The binder, a nanobody, covers a mostly helical surface of archaeal elongation factor 1-beta, where hydrophobic side chains lie among charged and polar ones. All structures and binding effects described here are model predictions, and none is an experimental finding.

Target sequence: MATVGVIIQVVPGSPDADFDKISEECSKLIKAFAETERVDVKLEPMAFGLKAIKLLFLMEEEKGDLEPLEEQLKKVEGVQNAETIDVRRTIG

Starting nanobody: DVQLQASGGGSVQAGGSLRLSCVASQNISSFRALGWYRQVPGSQRERVALIFGDLLIYAGSVEGRFTISRDNAKNSIYLQMNNLKPEDSAVYYCRATDDNGYWGQGTQVTVSS

Modelled complex:
């Protein structure tokens, strides 16, 4: 089985968004989909006072495409967009 | 906490059908994911089908033959297995996930050629 490292970028629709709540809900969806115990969260500034939420996790490659996960992440309250920005095979 | 009871396994000839059922001890509408998994002795448990939000996801080996579904009123999850093949023989487990994952006991499916 091959393990991949995944980074998904979530963009809230407003500078006033509850980033902690969004991060928590997105992490729970990722854990349910990827069956992983750990999701690392990083906030990065964007233009116009917005912040991107980067969610980093490991997943077995055979769990399939990330599109269903992206669709559910986009439905989280306050989320404007969710997009996979990196997928890499892990070393080891 | 959450208890899951799987049933419906049995023996069938190749090409046959079986329907697995899994009853949860609490309201299943609150779970983030509901799924069926299978395990052949000596192998790791394999995800077969998943209800993830409003989406249905299948392993490639069963797509077109298996259908996962739910009945919230009965707190039940189903796996309809059609056109069964000997390689589908396994112990099948249901799983429900909120913040934690909960497993049912297995039900044996045996498909003879």
């Amino acid at each position: 089985m091959a393990t991949v490292g995944v980074i998904i970028q979530v963009v809230p629709g407003s500078p006033d968004a509850d980033f902690d709540k969004i991060s928590e809900e997105c992490s729970k969806l990722i854990k349910a989909f990827a069956e992983t115990e750990r999701v690392d969260v990083k906030l990065e500034p964007m233009a116009f006072g917005l912040k991107a939420i980067k969610l980093l996790f490991l997943m077995e490659e055979e769990k399939g495409d990330l599109e269903p996960l992206e669709e559910q992440l986009k439905k989280v309250e306050g989320v404007q967009n969710a997009e996979t920005i990196d997928v890499r095979r892990t070393i080891g | 906490d959450v208890q899951l009871q799987a049933s419906g396994g049995g023996s069938v000839q190749a090409g046959g059908s079986l329907r697995l059922s899994c009853v949860a001890s609490q309201n299943i509408s609150s779970f983030r994911a509901l799924g069926w998994y299978r395990q052949v002795p000596g192998s790791q448990r394999e995800r077969v089908a998943l209800i993830f939000g409003d989406l249905l996801i299948y392993a490639g080996s069963v797509e077109g033959r298996f259908t996962i579904s739910r009945d919230n009123a009965k707190n039940s999850i189903y796996l309809q297995m059609n056109n069964l093949k000997p390689e589908d023989s396994a112990v099948y487990y249901c799983r429900a996930t909120d913040d934690n994952g909960y497993w049912g006991q297995g039900t044996q499916v045996t498909v003879s050629s």

Residues are numbered sequentially along each chain, without an antibody numbering scheme. The target's L29, A32, F33, P68 and L69 form a hydrophobic patch, bordered by E25, K28, K63, E71, Q72, K75 and the loop residue E35.

In the starting binder, F52, L55 and I57 of CDR2 cover much of this patch, and D54 reaches the target's Q72 and K75. The binder's Y37, R47 and R95 gather around target E35, while its R32 and D99 meet target K28. Each mutant is built on and compared with the template, meaning the best design so far.

## Mutant 1: A33M

Does A33M, in the binder's CDR1, gain or lose affinity for the target?

Prediction: It loses affinity. The binder's A33 only grazes target A32, and with methionine there the model cannot place the binder reliably. There may be too little room for a long side chain, though no new contacts are available to confirm this. The starting design remains the template.

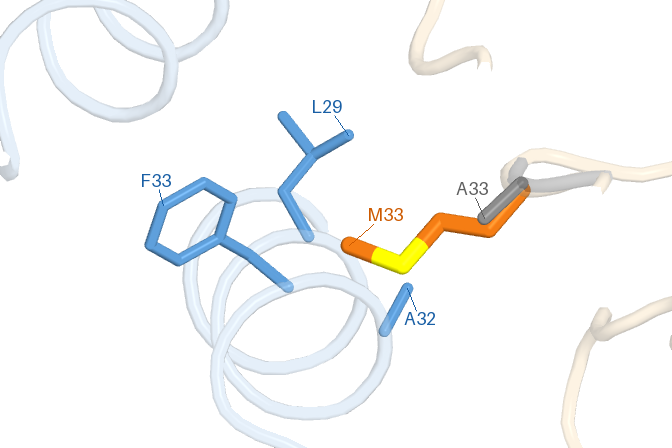
A33M laid onto the template's pose near target L29, A32 and F33, with the old side chain gray, the new one orange and target residues blue. Here and below, any dashes link polar atoms that lie close in one sampled model; the text counts only contacts that most of the models share.

## Mutant 2: D54Y

Does binding get worse or better with D54Y in CDR2?

Prediction: Worse, most likely. The binder's D54 forms a hydrogen bond with target Q72 and a salt bridge with target K75. Tyrosine is much larger and has no negative charge to offer the lysine, which may be why the mutant has no dependable binding position. D54 stays.

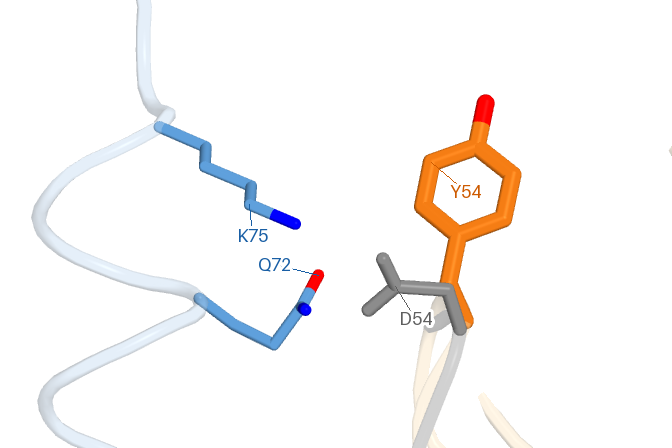
D54Y beside target Q72 and K75.

## Mutant 3: R32F

How does R32F, in CDR1, compare with the template in affinity?

Prediction: It falls short. The binder's R32 makes a salt bridge with target E25 and lies along target K28, despite their like charges. Phenylalanine removes both the repulsion and the salt bridge, and the modelled complex becomes uncertain. A rigid ring may fit this charged edge less well than a flexible chain. The change is dropped.

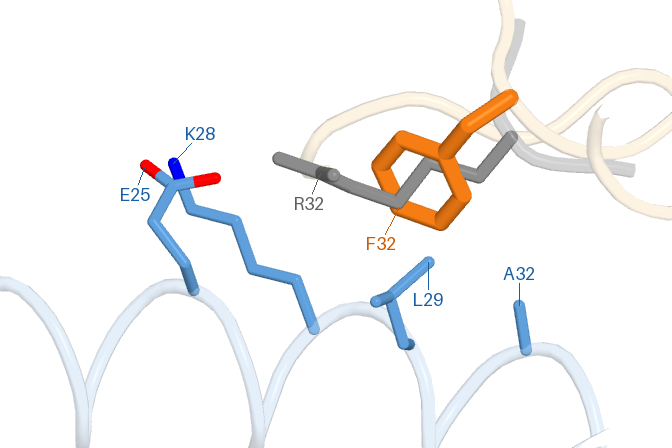
R32F with target E25, K28, L29 and A32.

## Mutant 4: G53K

If G53K were built, would this CDR2 mutant beat the template at binding?

Prediction: Most likely yes, and by a wide margin. Glycine has no side chain and makes only faint contact with target Q72. The new lysine rests against target L29 and Q72, and the binder's L55 now reaches Q72 as well. No salt bridge appears, so the gain plausibly comes from lysine's long hydrocarbon stem covering surface that glycine leaves open. G53K becomes the template.

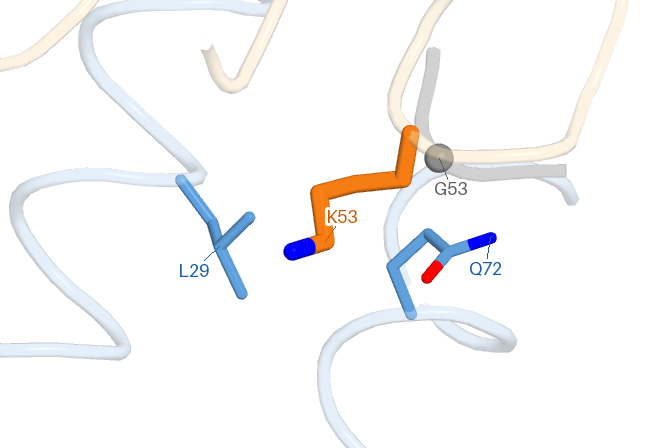
G53K next to target L29 and Q72.

## Mutant 5: A33I/F52V/L55Q

Does A33I/F52V/L55Q gain or lose affinity?

Prediction: It loses a great deal. In the template, binder A33 touches target A32, binder F52 spans target L29, F33, P68, L69 and Q72, and binder L55 lies against target P68, E71 and Q72. The mutant finds no reliable orientation. Valine may be too short for the patch, or isoleucine too bulky at 33, but the loss cannot be assigned to any one change. None is kept.

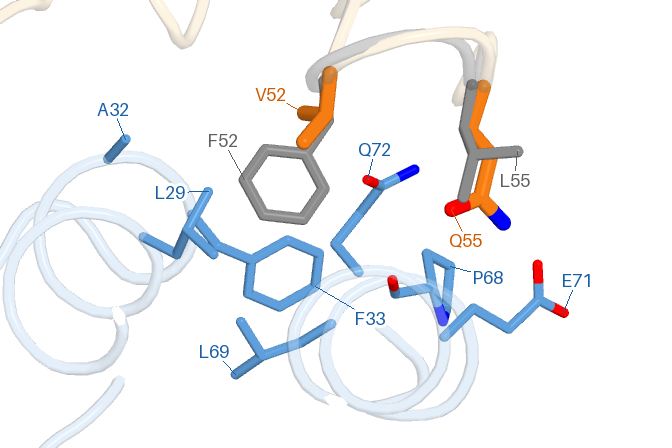
F52V and L55Q laid onto the template's pose, with target residues including F33, P68, E71 and Q72.

## Mutant 6: F52L

Is binding worse or better with F52L alone?

Prediction: Much worse, most likely. Leucine at binder position 52 still meets target F33, L69 and Q72, and adds a backbone hydrogen bond to Q72, but it gives up phenylalanine's contacts with L29 and P68. In CDR3, the binder's D99 also stops nestling against target K28. With these particular neighbours in the loop, the smaller side chain seems to cover the patch less well. The template keeps F52.

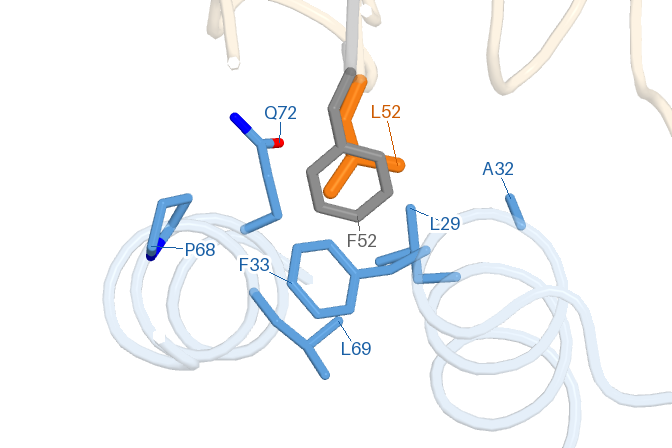
F52L among target L29, A32, F33, P68, L69 and Q72.

## Mutant 7: R32Y

How does the affinity of R32Y compare with the template's?

Prediction: It falls short. Tyrosine keeps arginine's contacts with target K28 and L29, lies against target E25, and replaces the salt bridge to E25 with a hydrogen bond. It also removes the like-charge pairing with K28, so the contacts do not clearly explain the loss. Together with R32F, the result suggests that aromatic rings suit this position poorly. R32 stays.

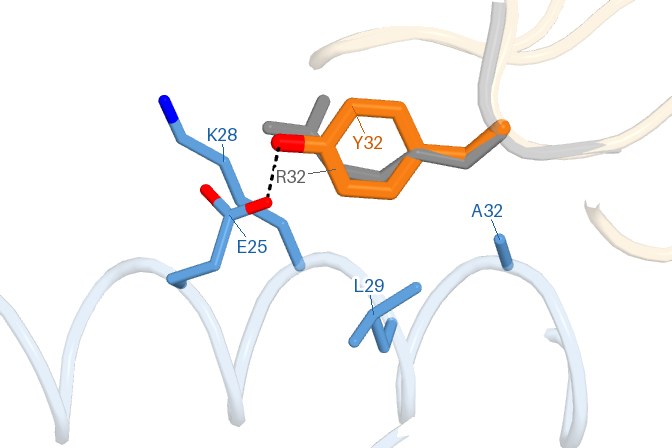
R32Y alongside target E25, K28, L29 and A32.

## Mutant 8: K53E/D54E/T97M

Would K53E/D54E/T97M bind the target better than the template does?

Prediction: Probably not; it would fall far short. The changes reverse the charge of binder K53, which lies against target L29 and Q72, lengthen the acid that pairs with target K75, and enlarge the CDR3 threonine touching target A32. No trustworthy complex emerges. Adjacent glutamates could be awkward near the target's own E71, but their effect cannot be separated from the methionine's. The template is unchanged.

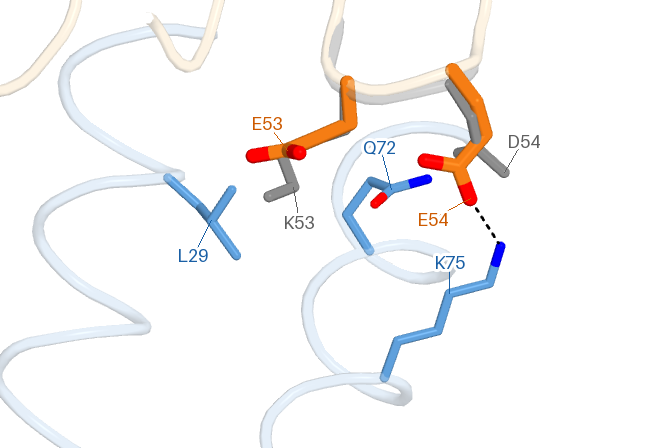
K53E and D54E with target L29, Q72 and K75.

## Mutant 9: R32K/F52G/L55P

Does affinity rise or fall with R32K/F52G/L55P?

Prediction: It falls sharply, and the binder's placement becomes uncertain. Lysine preserves the positive charge that faces target E25, but glycine removes the whole side chain from the hydrophobic patch, and proline constrains the CDR2 backbone near target P68. Either CDR2 change could plausibly disrupt the interface, though neither is tested alone. All three are discarded.

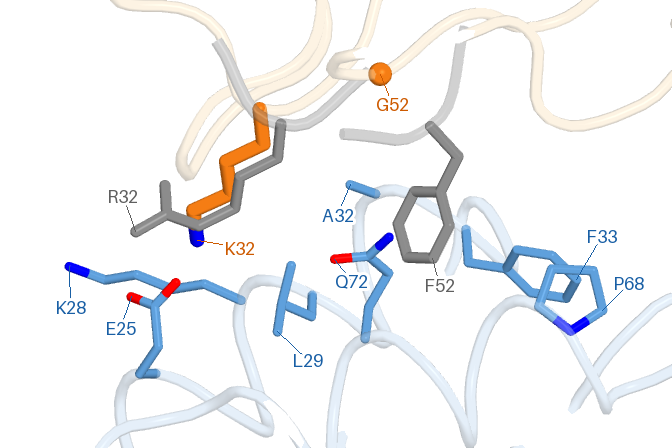
R32K and F52G laid onto the template's pose, with target residues including E25, K28, L29, F33 and P68.

## Mutant 10: L55K

Does L55K, in CDR2, make binding worse or better?

Prediction: Better, most likely. The binder's leucine lies against target P68, E71 and Q72, a mostly polar spot for a purely hydrophobic side chain. Lysine keeps the contact with P68 and forms a salt bridge with E71, although it no longer rests on Q72. A hydrocarbon stem with a polar tip appears to suit this border of the patch. The template now carries G53K/L55K.

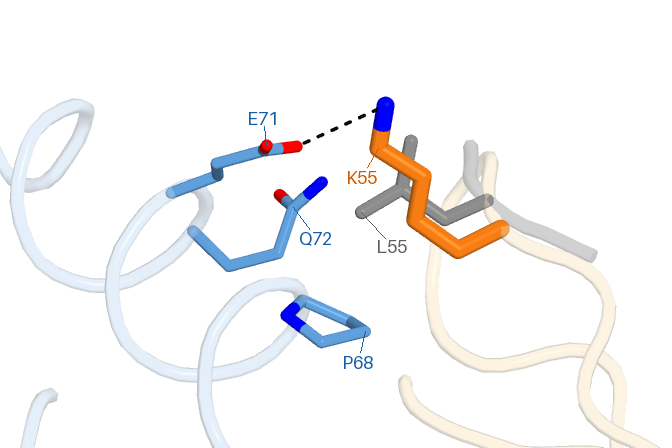
L55K near target P68, E71 and Q72.

## Mutant 11: L50I/D54Y/D99E

Where does L50I/D54Y/D99E stand against the template in affinity?

Prediction: It falls well short, with no reliably placed complex. The binder's L50 has no consistent contact with the target, whereas its D54 and D99 form salt bridges with target K75 and K28, respectively. D54Y is already unfavourable alone in the starting design, making it a reasonable suspect, but the other changes may contribute. The template stands.

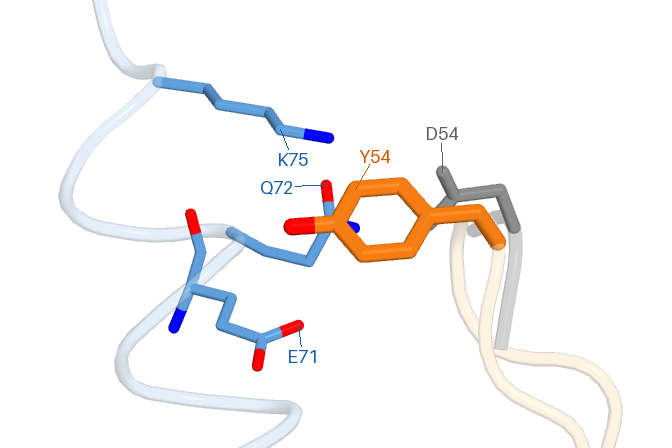
D54Y laid onto the template's pose beside target E71, Q72 and K75.

## Mutant 12: K53F

Would K53F, if made, outdo the template at binding?

Prediction: Probably not; it would fall short. Phenylalanine touches target L29 and Q72 just as lysine does, and the differences appear in its neighbours. Binder F52 loses target L29. Binder D54 loses its hydrogen bond to target Q72 and its salt bridge to K75, and ends up near the like charge of target E71. The ring seems to disturb the seating of the loop, so K53 is retained.

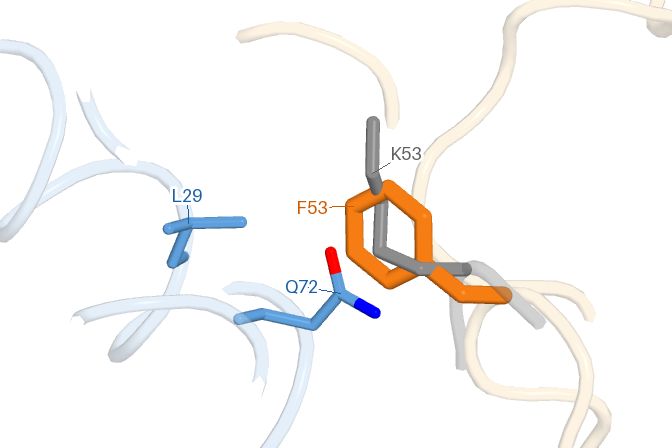
K53F against target L29 and Q72.

## Mutant 13: R32S/F52M/K53S

Does R32S/F52M/K53S gain affinity or lose it?

Prediction: It loses heavily. The binder's R32, F52 and K53 all touch target L29 in the template. The serines are much shorter than the residues they replace, and methionine trades a flat ring for a flexible chain. Thinner coverage around L29 may be why the model cannot settle on a complex, although the individual effects are unknown. None of the changes carries forward.

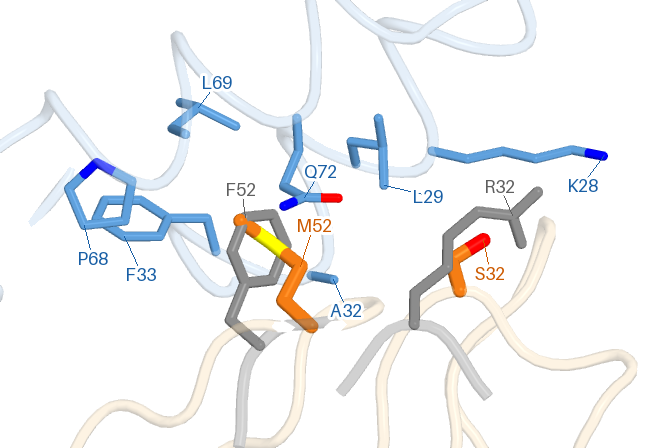
F52M and R32S with target residues including K28, L29, F33, P68 and Q72.

## Mutant 14: D54E

Does binding get worse or better with D54E?

Prediction: Worse, most likely. Glutamate has the same charge as aspartate and is only one methylene longer. Yet it loses the hydrogen bond to target Q72 and the salt bridge to target K75, and merely brushes Q72. The position appears to depend on where the carboxylate is held as well as on its charge. D54 stays.

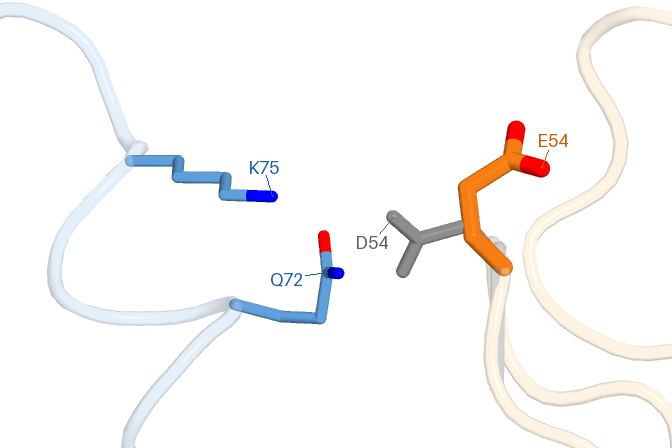
D54E near target Q72 and K75.

## Mutant 15: F52L/K55Q/I57V

How does F52L/K55Q/I57V, all within CDR2, compare with the template in affinity?

Prediction: It outperforms the template. Binder L52 touches target L29, F33, L69 and Q72, giving up phenylalanine's contacts with A32 and P68. Binder Q55 loses the salt bridge to target E71 but lies against P68, E71 and Q72, and binder V57 keeps isoleucine's contacts with target F33 and P68.

Other contacts shift too. Binder D54 now makes its hydrogen bond to target Q72 through the backbone and settles against K75, and binder R47 gains a hydrogen bond to the backbone of target K63. Binder R32 loses its salt bridge to target E25, and binder T97 loses its contact with target A32.

F52L alone is strongly unfavourable in an earlier template, so its effect may depend on its neighbours. No single change can take the credit, and all three join G53K in the new template.

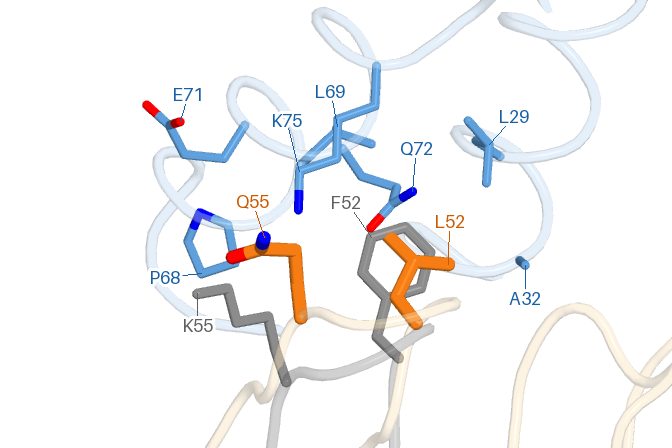
F52L and K55Q with target residues including L29, P68, L69, E71 and Q72.

## Mutant 16: Q55L

Would Q55L, which restores the starting residue, beat the template at binding?

Prediction: Probably not; it would fall far short. Leucine touches the same target residues as glutamine: P68, E71 and Q72. Nearby, binder D54 no longer rests against target K75, and its hydrogen bond to Q72 switches from backbone to side chain. Binder L52 gains a backbone hydrogen bond to Q72, and binder L50 reaches target F33.

These exchanges do not obviously account for so large a loss. Still, both lysine and glutamine are now predicted to beat leucine in direct comparisons, which suggests that position 55 benefits from a polar end beside target E71. Q55 is kept.

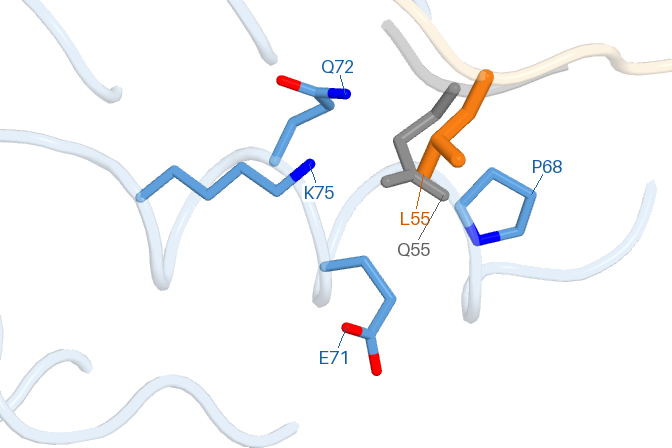
Q55L beside target P68, E71, Q72 and K75.

## Mutant 17: R32V

Does R32V gain or lose affinity?

Prediction: Neither; affinity is about the same. In this template the binder's R32 has no salt bridge to target E25 left to lose. Valine keeps the contacts with target K28 and L29, drops the one with A32, and removes the like charge near K28. These effects may roughly cancel, and a positive charge seems dispensable here. The template keeps R32.

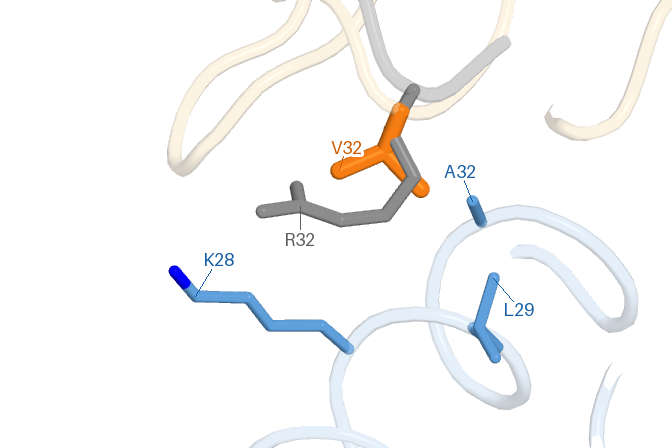
R32V with target K28, L29 and A32.

## Mutant 18: L56V

Is binding worse or better with L56V in CDR2?

Prediction: Most likely neither. Leucine and valine at binder position 56 both only skim target P68, so shortening the side chain probably costs little. Binder L50 gains contact with target F33, and binder V57 with target G64, without a clear benefit. L56 stays.

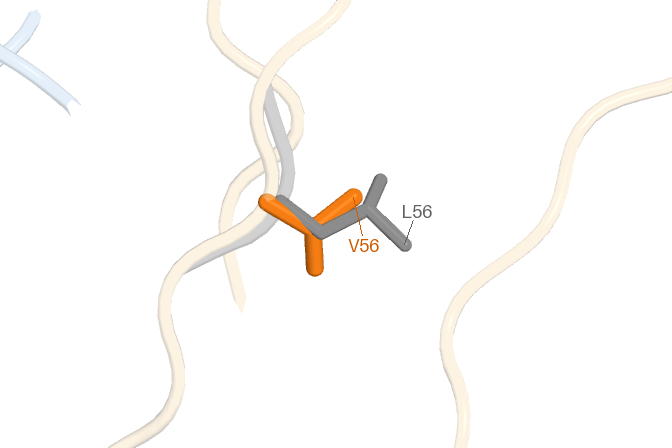
L56V, with no target residue close enough to be drawn.

## Mutant 19: L50F/K53F/L56F

How does L50F/K53F/L56F compare with the template in affinity?

Prediction: It falls far short. In the template, binder L50 lightly touches target A32 and F33, binder K53 lies against target Q72, and binder L56 is at the fringe of target P68. With phenylalanine at all three, the model finds no convincing placement. The rings may crowd CDR2, and K53F is unfavourable alone in an earlier template, but the blame cannot be divided. The changes are dropped.

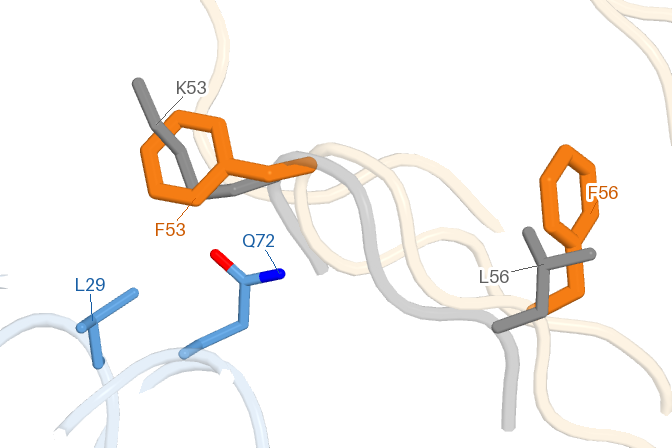
K53F and L56F with target L29 and Q72.

## What the target wants

The best design overall is mutant 15, which differs from the start by F52L/G53K/L55Q/I57V. It has a confidently modelled interface and is predicted to bind far better than the starting nanobody.

Final sequence: DVQLQASGGGSVQAGGSLRLSCVASQNISSFRALGWYRQVPGSQRERVALILKDQLVYAGSVEGRFTISRDNAKNSIYLQMNNLKPEDSAVYYCRATDDNGYWGQGTQVTVSS

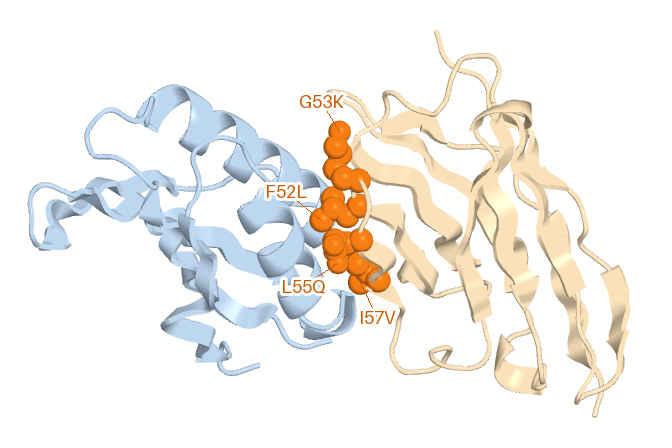
The whole final complex, with the target pale blue, the binder pale orange and the side chains that differ from the start as orange spheres.

The predictions favor a CDR2 that is hydrophobic over the middle of the patch and polar at its border. Binder positions 52 and 57 together cover target L29, F33, P68 and L69, with leucine and valine working in combination with Q55. Position 53 does best with a long, flexible lysine against target Q72. Position 54 favors aspartate, which reaches target K75, and position 55 favors glutamine or lysine beside target P68 and E71.

Outside CDR2, the binder's Y37 donates a hydrogen bond to target E35, its R47 and R95 form salt bridges with the same residue, and R47 also bonds to the backbone of target F33 and K63. These contacts appear in both the starting and final models, though no mutant tests them. Binder positions 32 and 56 each accept valine with little predicted effect.

The predictions argue against aromatic rings at binder positions 32, 53 and 54, methionine at 33, glutamate at 54 and leucine at 55. They also advise against shrinking position 52 without regard to its neighbours, since both designs pairing L52 with L55 fare very poorly.